Scientist: How does a binder grip a site that mixes greasy side chains, both kinds of charge and exposed backbone? That is the problem on this archaeal Roadblock/LAMTOR2 domain-containing protein, and the binder is a nanobody.

Target sequence: MSELSAIRIALDELRKTEHVLDAALVSRGGMFIMGGTPKEVHRETFAAMSAIIFGAAETTSSELREHLVKVRVELAEQIVFLIGVGPKHLIAIITDLEADEEMIVQKSKGLIPKVELML

Starting nanobody: QVQLVESGGGSVQAGGSLRLSCAASGSTSSLKTTAWFRQAPGKGREGVAVIGGSPYIFDAVKGRFTISQDNAKNTLYLQMNSLKPEDTAMYYCAASEFYVSLPLEGLPEIYDYWGQGTQVTVSS

Colleague: Every structure and binding effect here is inferred by computation, not measured. Numbering runs sequentially along each chain, without an antibody scheme.

The target offers a helical face bearing Leu4, Arg8, Leu11, Asp12 and Arg15, a loop from Phe32 to Thr37, Asp22 on a strand and Arg43 on another helix. The nanobody meets these mostly through CDR3. Each round is compared with the baseline, the best design so far.

Scientist: What does F98Y do in CDR3?

Colleague: It is predicted to be harmful. The binder's Phe98 lies against the target's Arg8, Leu11, Asp12, Arg15, Met34 and Gly35. With tyrosine there is no reliable docked arrangement, so I can only suggest that this enclosed spot accommodates a hydroxyl poorly.

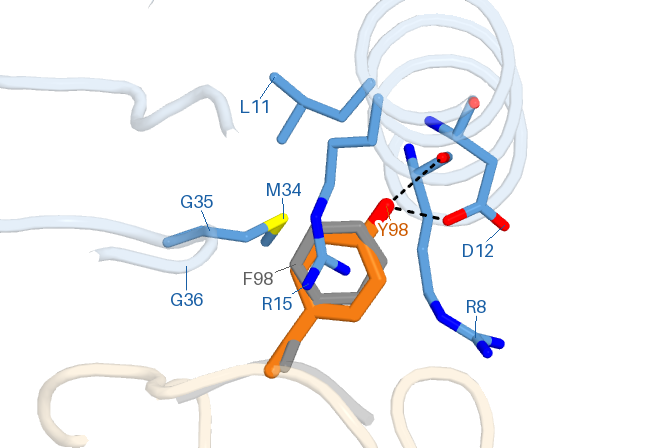
F98Y near the target's Leu11, Asp12 and Met34, with the old side chain gray, the new one orange and target residues blue. Here and below, any dashes link polar atoms that lie close in one sampled model; the text follows the consensus of the predictions, so the two can differ.

Scientist: How about G52D in CDR2 with I110Q in CDR3?

Colleague: The modelled interaction gets weaker. The binder's Gly52 originally hydrogen-bonds through its backbone to the target's Arg43, and its Ile110 touches the target's Leu4. The variant's placement is uncertain, and neither replacement can be blamed separately.

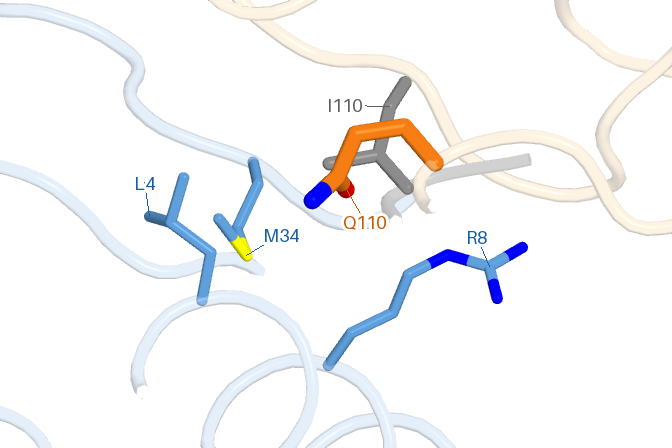
I110Q with the target's Leu4, Arg8 and Met34.

Scientist: And V100E, in CDR3?

Colleague: That is predicted to be harmful. The binder's Val100 only grazes the target's Phe32, Ile33 and Met34. No dependable complex emerges with glutamate, perhaps because a charge is costly beside those nonpolar side chains.

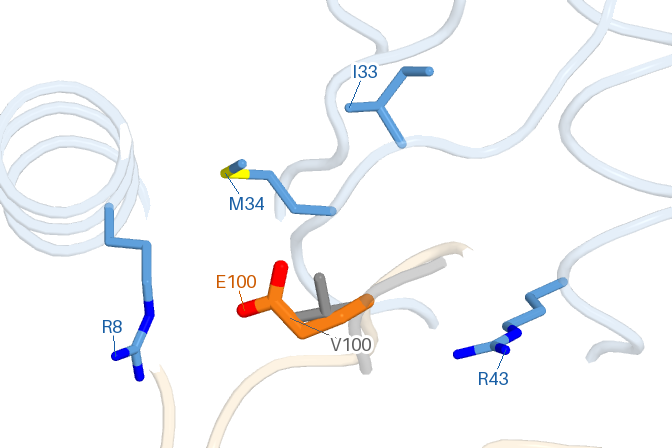
V100E with the target's Arg8, Ile33 and Met34.

Scientist: What happens with I110Y?

Colleague: The modelled interaction weakens. The binder's Ile110 offers the target's Leu4 a compact hydrocarbon surface. A large ring with a polar tip may fit less well, though the variant's position is too uncertain to tell. The starting design remains the baseline.

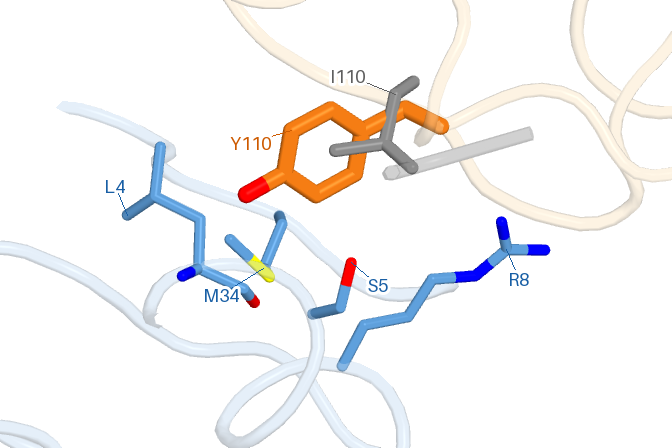
I110Y with the target's Leu4, Ser5, Arg8 and Met34.

Scientist: Take K32R in CDR1, G52Q in CDR2 and L107V in CDR3 together.

Colleague: The combination is predicted to be helpful and becomes the baseline. The binder's Lys32 has no lasting contact, whereas arginine, with its broad charged tip, forms a salt bridge to the target's Asp22. Gln52 merely brushes the target's Arg43, giving up the backbone hydrogen bond, and Val107 keeps the contact with the target's Leu4.

Elsewhere, the binder's Glu97 gains a salt bridge to the target's Arg15, while its Glu109 leaves Leu4. The new charge pairs are a plausible explanation, but the three replacements share the credit.

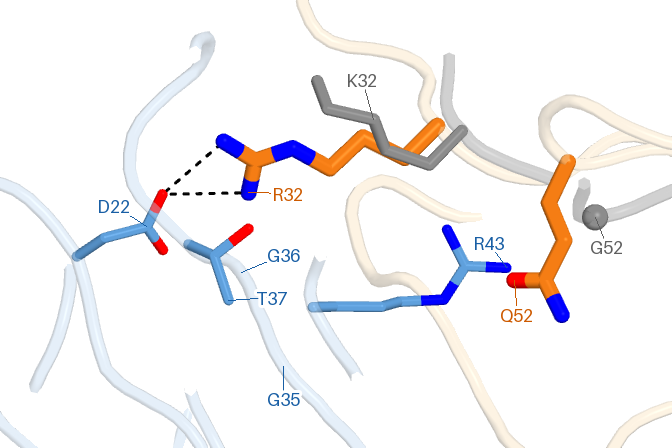
K32R and G52Q with the target's Asp22, Thr37 and Arg43.

Scientist: What follows from R32N, I110K and Y111F?

Colleague: A much weaker modelled interaction, without a trustworthy placement. Neutral asparagine cannot keep the salt bridge to the target's Asp22. In CDR3, the binder's Ile110 and Tyr111 lightly touch the target's Arg8, so lysine might bring repulsion. The individual effects are unresolved.

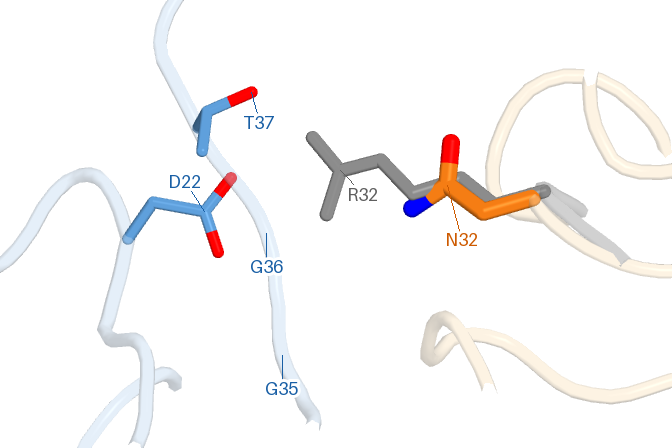
R32N, laid onto the earlier design's pose, with the target's Asp22 and Thr37.

Scientist: How do S101T and E109Q fare in CDR3?

Colleague: They are predicted to be very harmful. The binder's Ser101 hydrogen-bonds to the backbone of the target's Phe32 and pairs backbone to backbone with Ile33. Its Glu109 makes a backbone hydrogen bond to the target's Arg8. Threonine's extra methyl might crowd the loop, or the lost charge might matter, but no clear docking emerges to distinguish these.

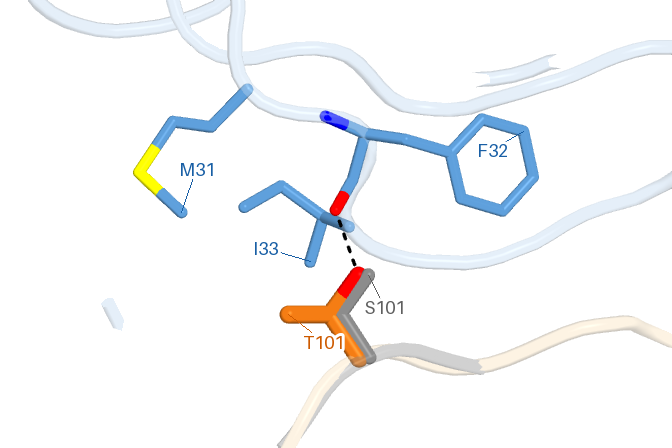
S101T with the target's Met31, Phe32 and Ile33.

Scientist: What about Y99M with S101F?

Colleague: The modelled interaction gets far weaker. The binder's Tyr99 rests against the target's Phe32 and Arg43 and shares a backbone hydrogen bond with Gly35. This pair removes that ring and swaps a small hydrogen-bonding serine for a bulky group. Either could disturb the pairing along the target's loop, although the resulting arrangement is uncertain.

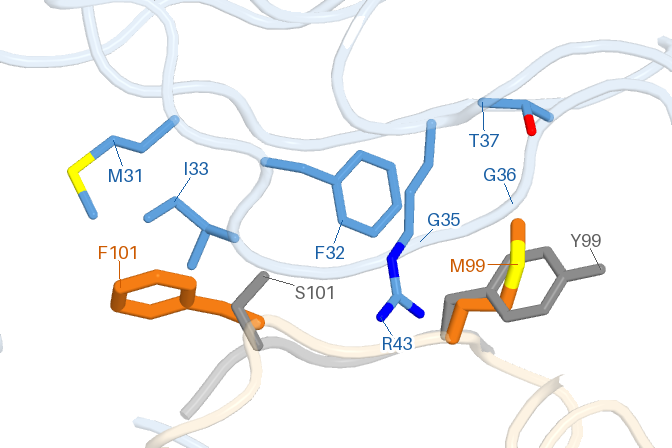
Y99M and S101F with the target's Phe32, Ile33, Gly35 and Arg43.

Scientist: What does E105Q do in CDR3?

Colleague: It is predicted to be helpful and is carried forward. Neither glutamate nor glutamine keeps steady contact with the target, and the binder's Ser101 loses its hydrogen bond to the backbone of the target's Phe32. The contacts do not explain the gain.

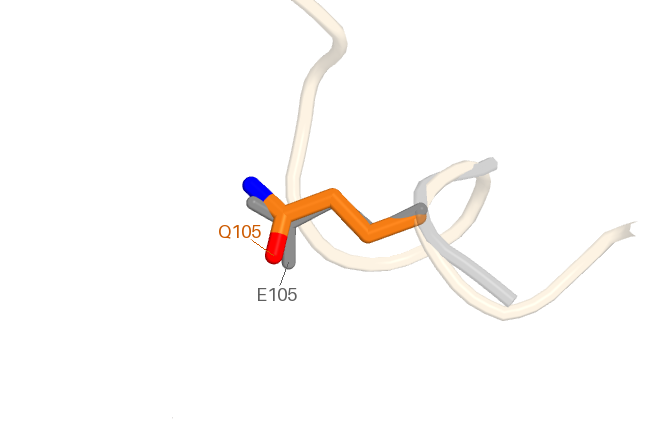
E105Q, with no target residue close enough to be drawn.

Scientist: Suppose the round combines Y99V, V107I and D112I.

Colleague: Predicted harm is large, and the nanobody has no well-defined position. The replacements remove the ring beside the target's Phe32 and Arg43, enlarge the side chain at its Leu4, and eliminate the salt bridge from the binder's Asp112 to its Arg8. Any of these could contribute.

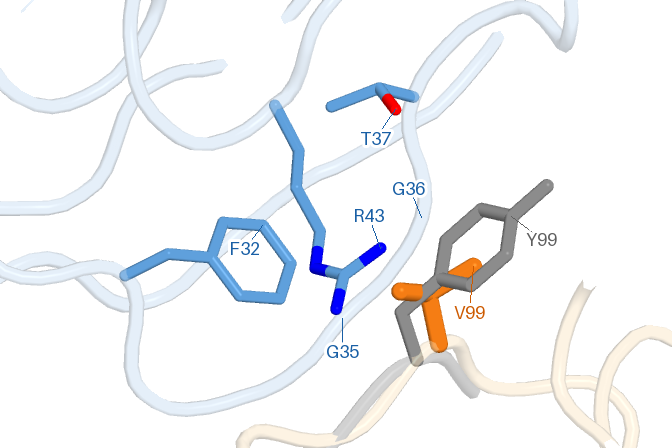
Y99V with the target's Phe32, Gly35 and Arg43.

Scientist: And F98N, Y99L and E109R?

Colleague: The modelled interaction is much weaker, with no credible docking. Both neighboring binder rings disappear, including the one that spans the target's helix and loop. Binder position 109, whose backbone hydrogen-bonds to the target's Ser5 and Arg8, also turns positive near that arginine. Lost packing and repulsion are both possible causes.

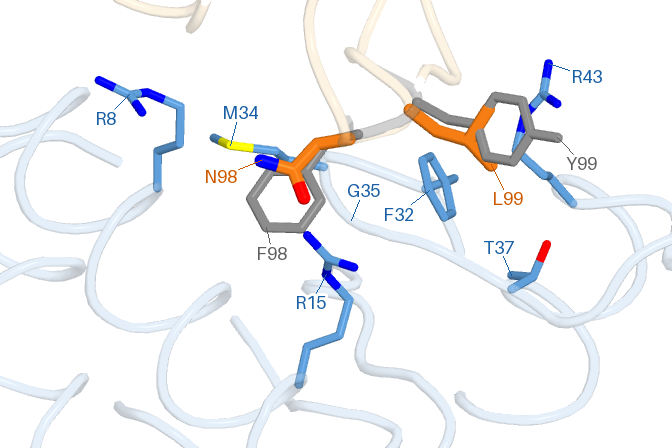
F98N and Y99L, laid onto the earlier design's pose, with the target's Arg15, Phe32, Met34 and Arg43.

Scientist: What comes of E109D with D112E?

Colleague: The modelled interaction gets stronger, making this the baseline. Both replacements keep their charge but change their reach. The binder's Asp109 retains the backbone hydrogen bond to the target's Arg8 but not the one to Ser5, and its Ile110 gains one to Arg8. Glu112 only skims that arginine, losing the salt bridge. CDR3 may settle better here, but these mixed changes give no clear explanation.

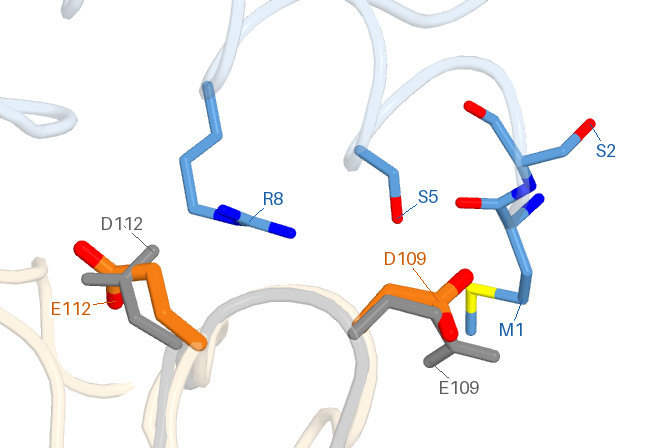
E109D and D112E with the target's Ser2, Ser5 and Arg8.

Scientist: How does Y99Q with S101N compare?

Colleague: It is predicted to be strongly harmful. The binder's Gln99 still reaches the target's Phe32 and Arg43, and the backbone pairings with Gly35 and Ile33 survive. However, Asn101 lacks the serine's additional hydrogen bond to the Ile33 backbone. The binder's Val100 gains contact with the target's Met34, while its Ile110 loses both that contact and its bond to Arg8. Similar neighbors evidently need not mean an equally good fit.

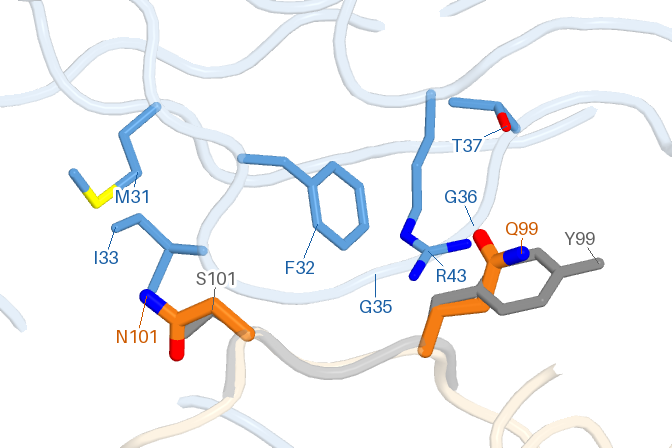
Y99Q and S101N with the target's Phe32, Ile33, Gly35 and Arg43.

Scientist: And Y99F alone?

Colleague: That is predicted to be harmless, with essentially no change, so the baseline keeps tyrosine. Phenylalanine preserves the contacts with the target's Phe32 and Arg43 and the backbone bond to Gly35. The hydroxyl appears dispensable.

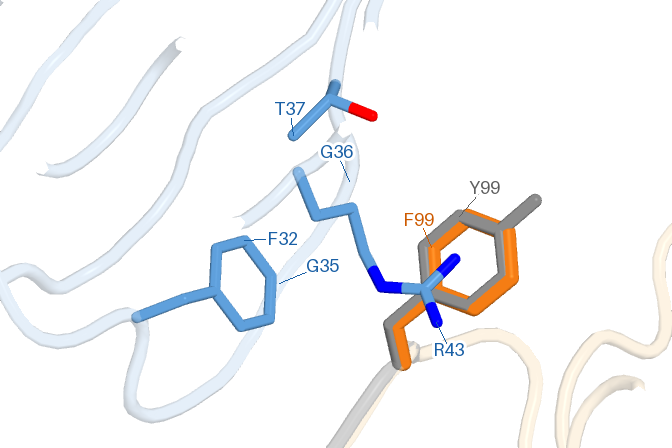
Y99F with the target's Phe32, Gly35 and Arg43.

Scientist: What is the effect of R32M?

Colleague: The modelled interaction gets weaker. The binder's Arg32 makes a salt bridge to the target's Asp22 and a hydrogen bond to its Thr37 backbone. Methionine makes neither and just grazes the target's Arg43. This single replacement suggests that length without the charged, hydrogen-bonding tip is insufficient.

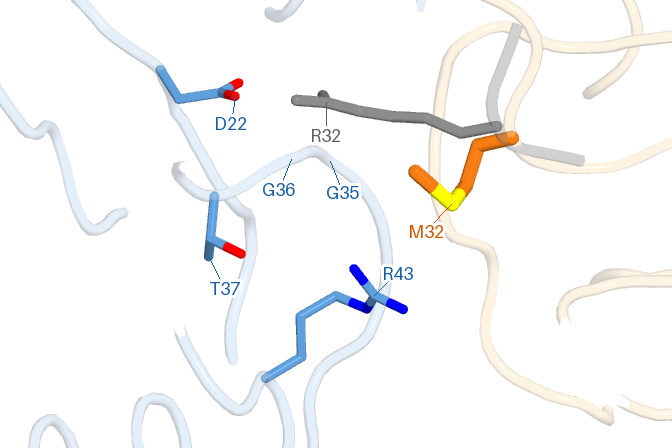
R32M with the target's Asp22, Thr37 and Arg43.

Scientist: What does F98Y do on the present baseline?

Colleague: It is again predicted to be harmful. The ring keeps the same neighbors and adds hydrogen bonds to the target's Asp12 and its backbone, while the binder's Glu97 no longer sits close to that like charge. Those changes look favorable, so the contacts don't account for the loss. Burying the hydroxyl may cost more than its bonds repay.

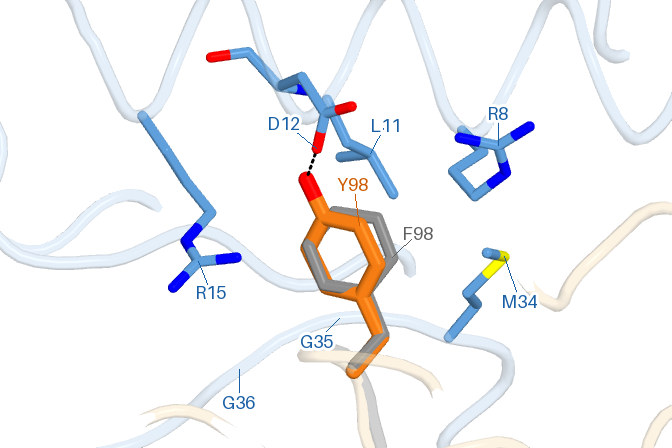
F98Y with the target's Leu11, Asp12, Arg15 and Met34.

Scientist: How about V100F?

Colleague: The modelled interaction gets much stronger, and this becomes the baseline. Where valine only brushes the target's loop, phenylalanine lies against Met34. The binder's Leu104 also gains contact with the target's Ile33, and its Glu112 forms a salt bridge with Arg8. Its Asp109 trades the backbone bond to Arg8 for contact with the target's Ser2. The ring probably fills underused nonpolar space, consistent with glutamate's poor showing here.

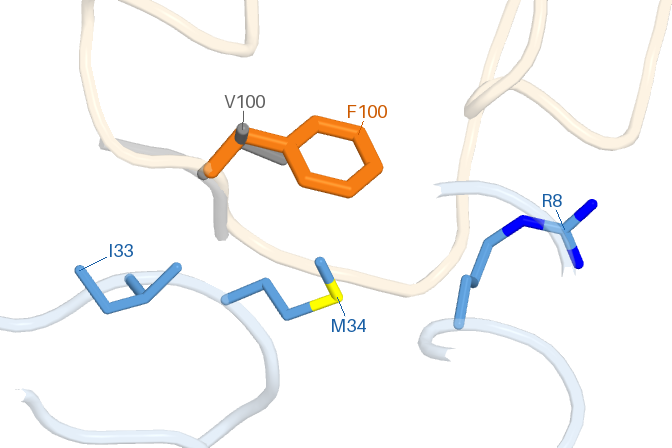
V100F with the target's Arg8, Ile33 and Met34.

Scientist: And I110E?

Colleague: That is predicted to be very harmful. The binder's Ile110 nestles against the target's Leu4, Arg8 and Met34. Glutamate keeps the backbone bond to Arg8 and adds a hydrogen bond to Ser5, but gives up that packing.

The binder's Ser96, Asp109 and Glu112 gain contacts too, yet its Leu104 leaves the target's Leu4, Asp109 leaves Ser2, and Glu97 loses a salt bridge to the target's Lys16. The new polar bonds apparently cannot replace the snug hydrophobic fit.

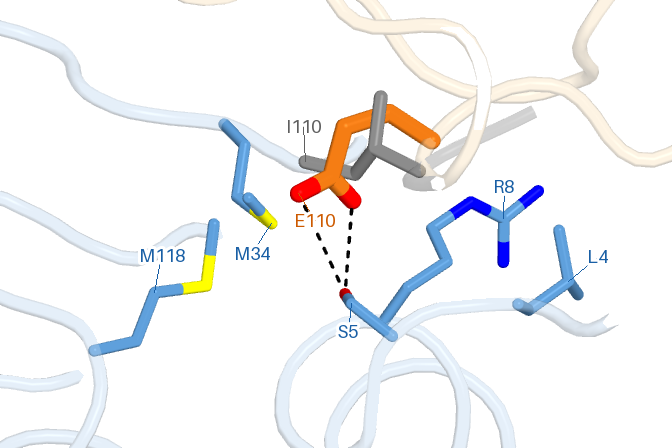
I110E with the target's Leu4, Ser5, Arg8 and Met34.

Scientist: Which design is best overall?

Colleague: The one carrying K32R, G52Q, V100F, E105Q, L107V, E109D and D112E. Its predicted interaction is far stronger than the starting design's, and its interface is modelled with confidence.

Final nanobody: QVQLVESGGGSVQAGGSLRLSCAASGSTSSLRTTAWFRQAPGKGREGVAVIQGSPYIFDAVKGRFTISQDNAKNTLYLQMNSLKPEDTAMYYCAASEFYFSLPLQGVPDIYEYWGQGTQVTVSS

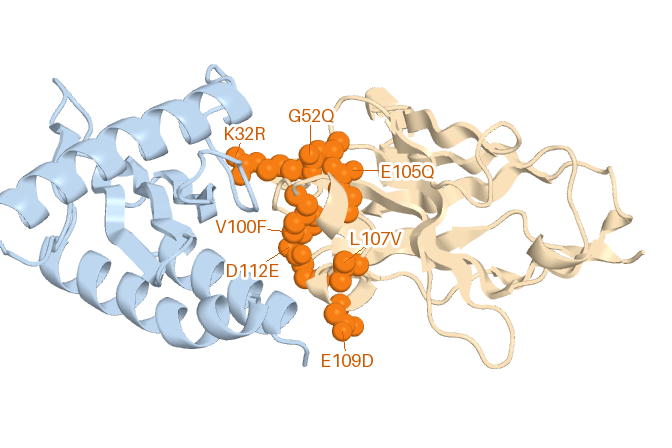
The final complex, with the target pale blue, the binder pale orange and side chains that differ from the start as orange spheres.

Scientist: So what does this target want from a binder?

Colleague: The predictions favor an aromatic CDR3 core: Phe98 between the target's helix and loop, tyrosine or phenylalanine at 99 against its Phe32 and Arg43, and Phe100 against its Met34. The binder's backbone at 99 and 101 pairs with that loop. Small, polar Ser101 appears suitable, although its alternatives occur only in combinations. The binder's Leu104, Val107 and Ile110 supply aliphatic cover for the target's Leu4.

Around this core, the predictions favor complementary charges, with the binder's Arg32 meeting the target's Asp22, Glu97 meeting Arg15 and Lys16, and Glu112 meeting Arg8. They disfavor a hydroxyl on the ring at binder position 98, glutamate at 100, tyrosine or glutamate at 110, and losing the charged tip at 32.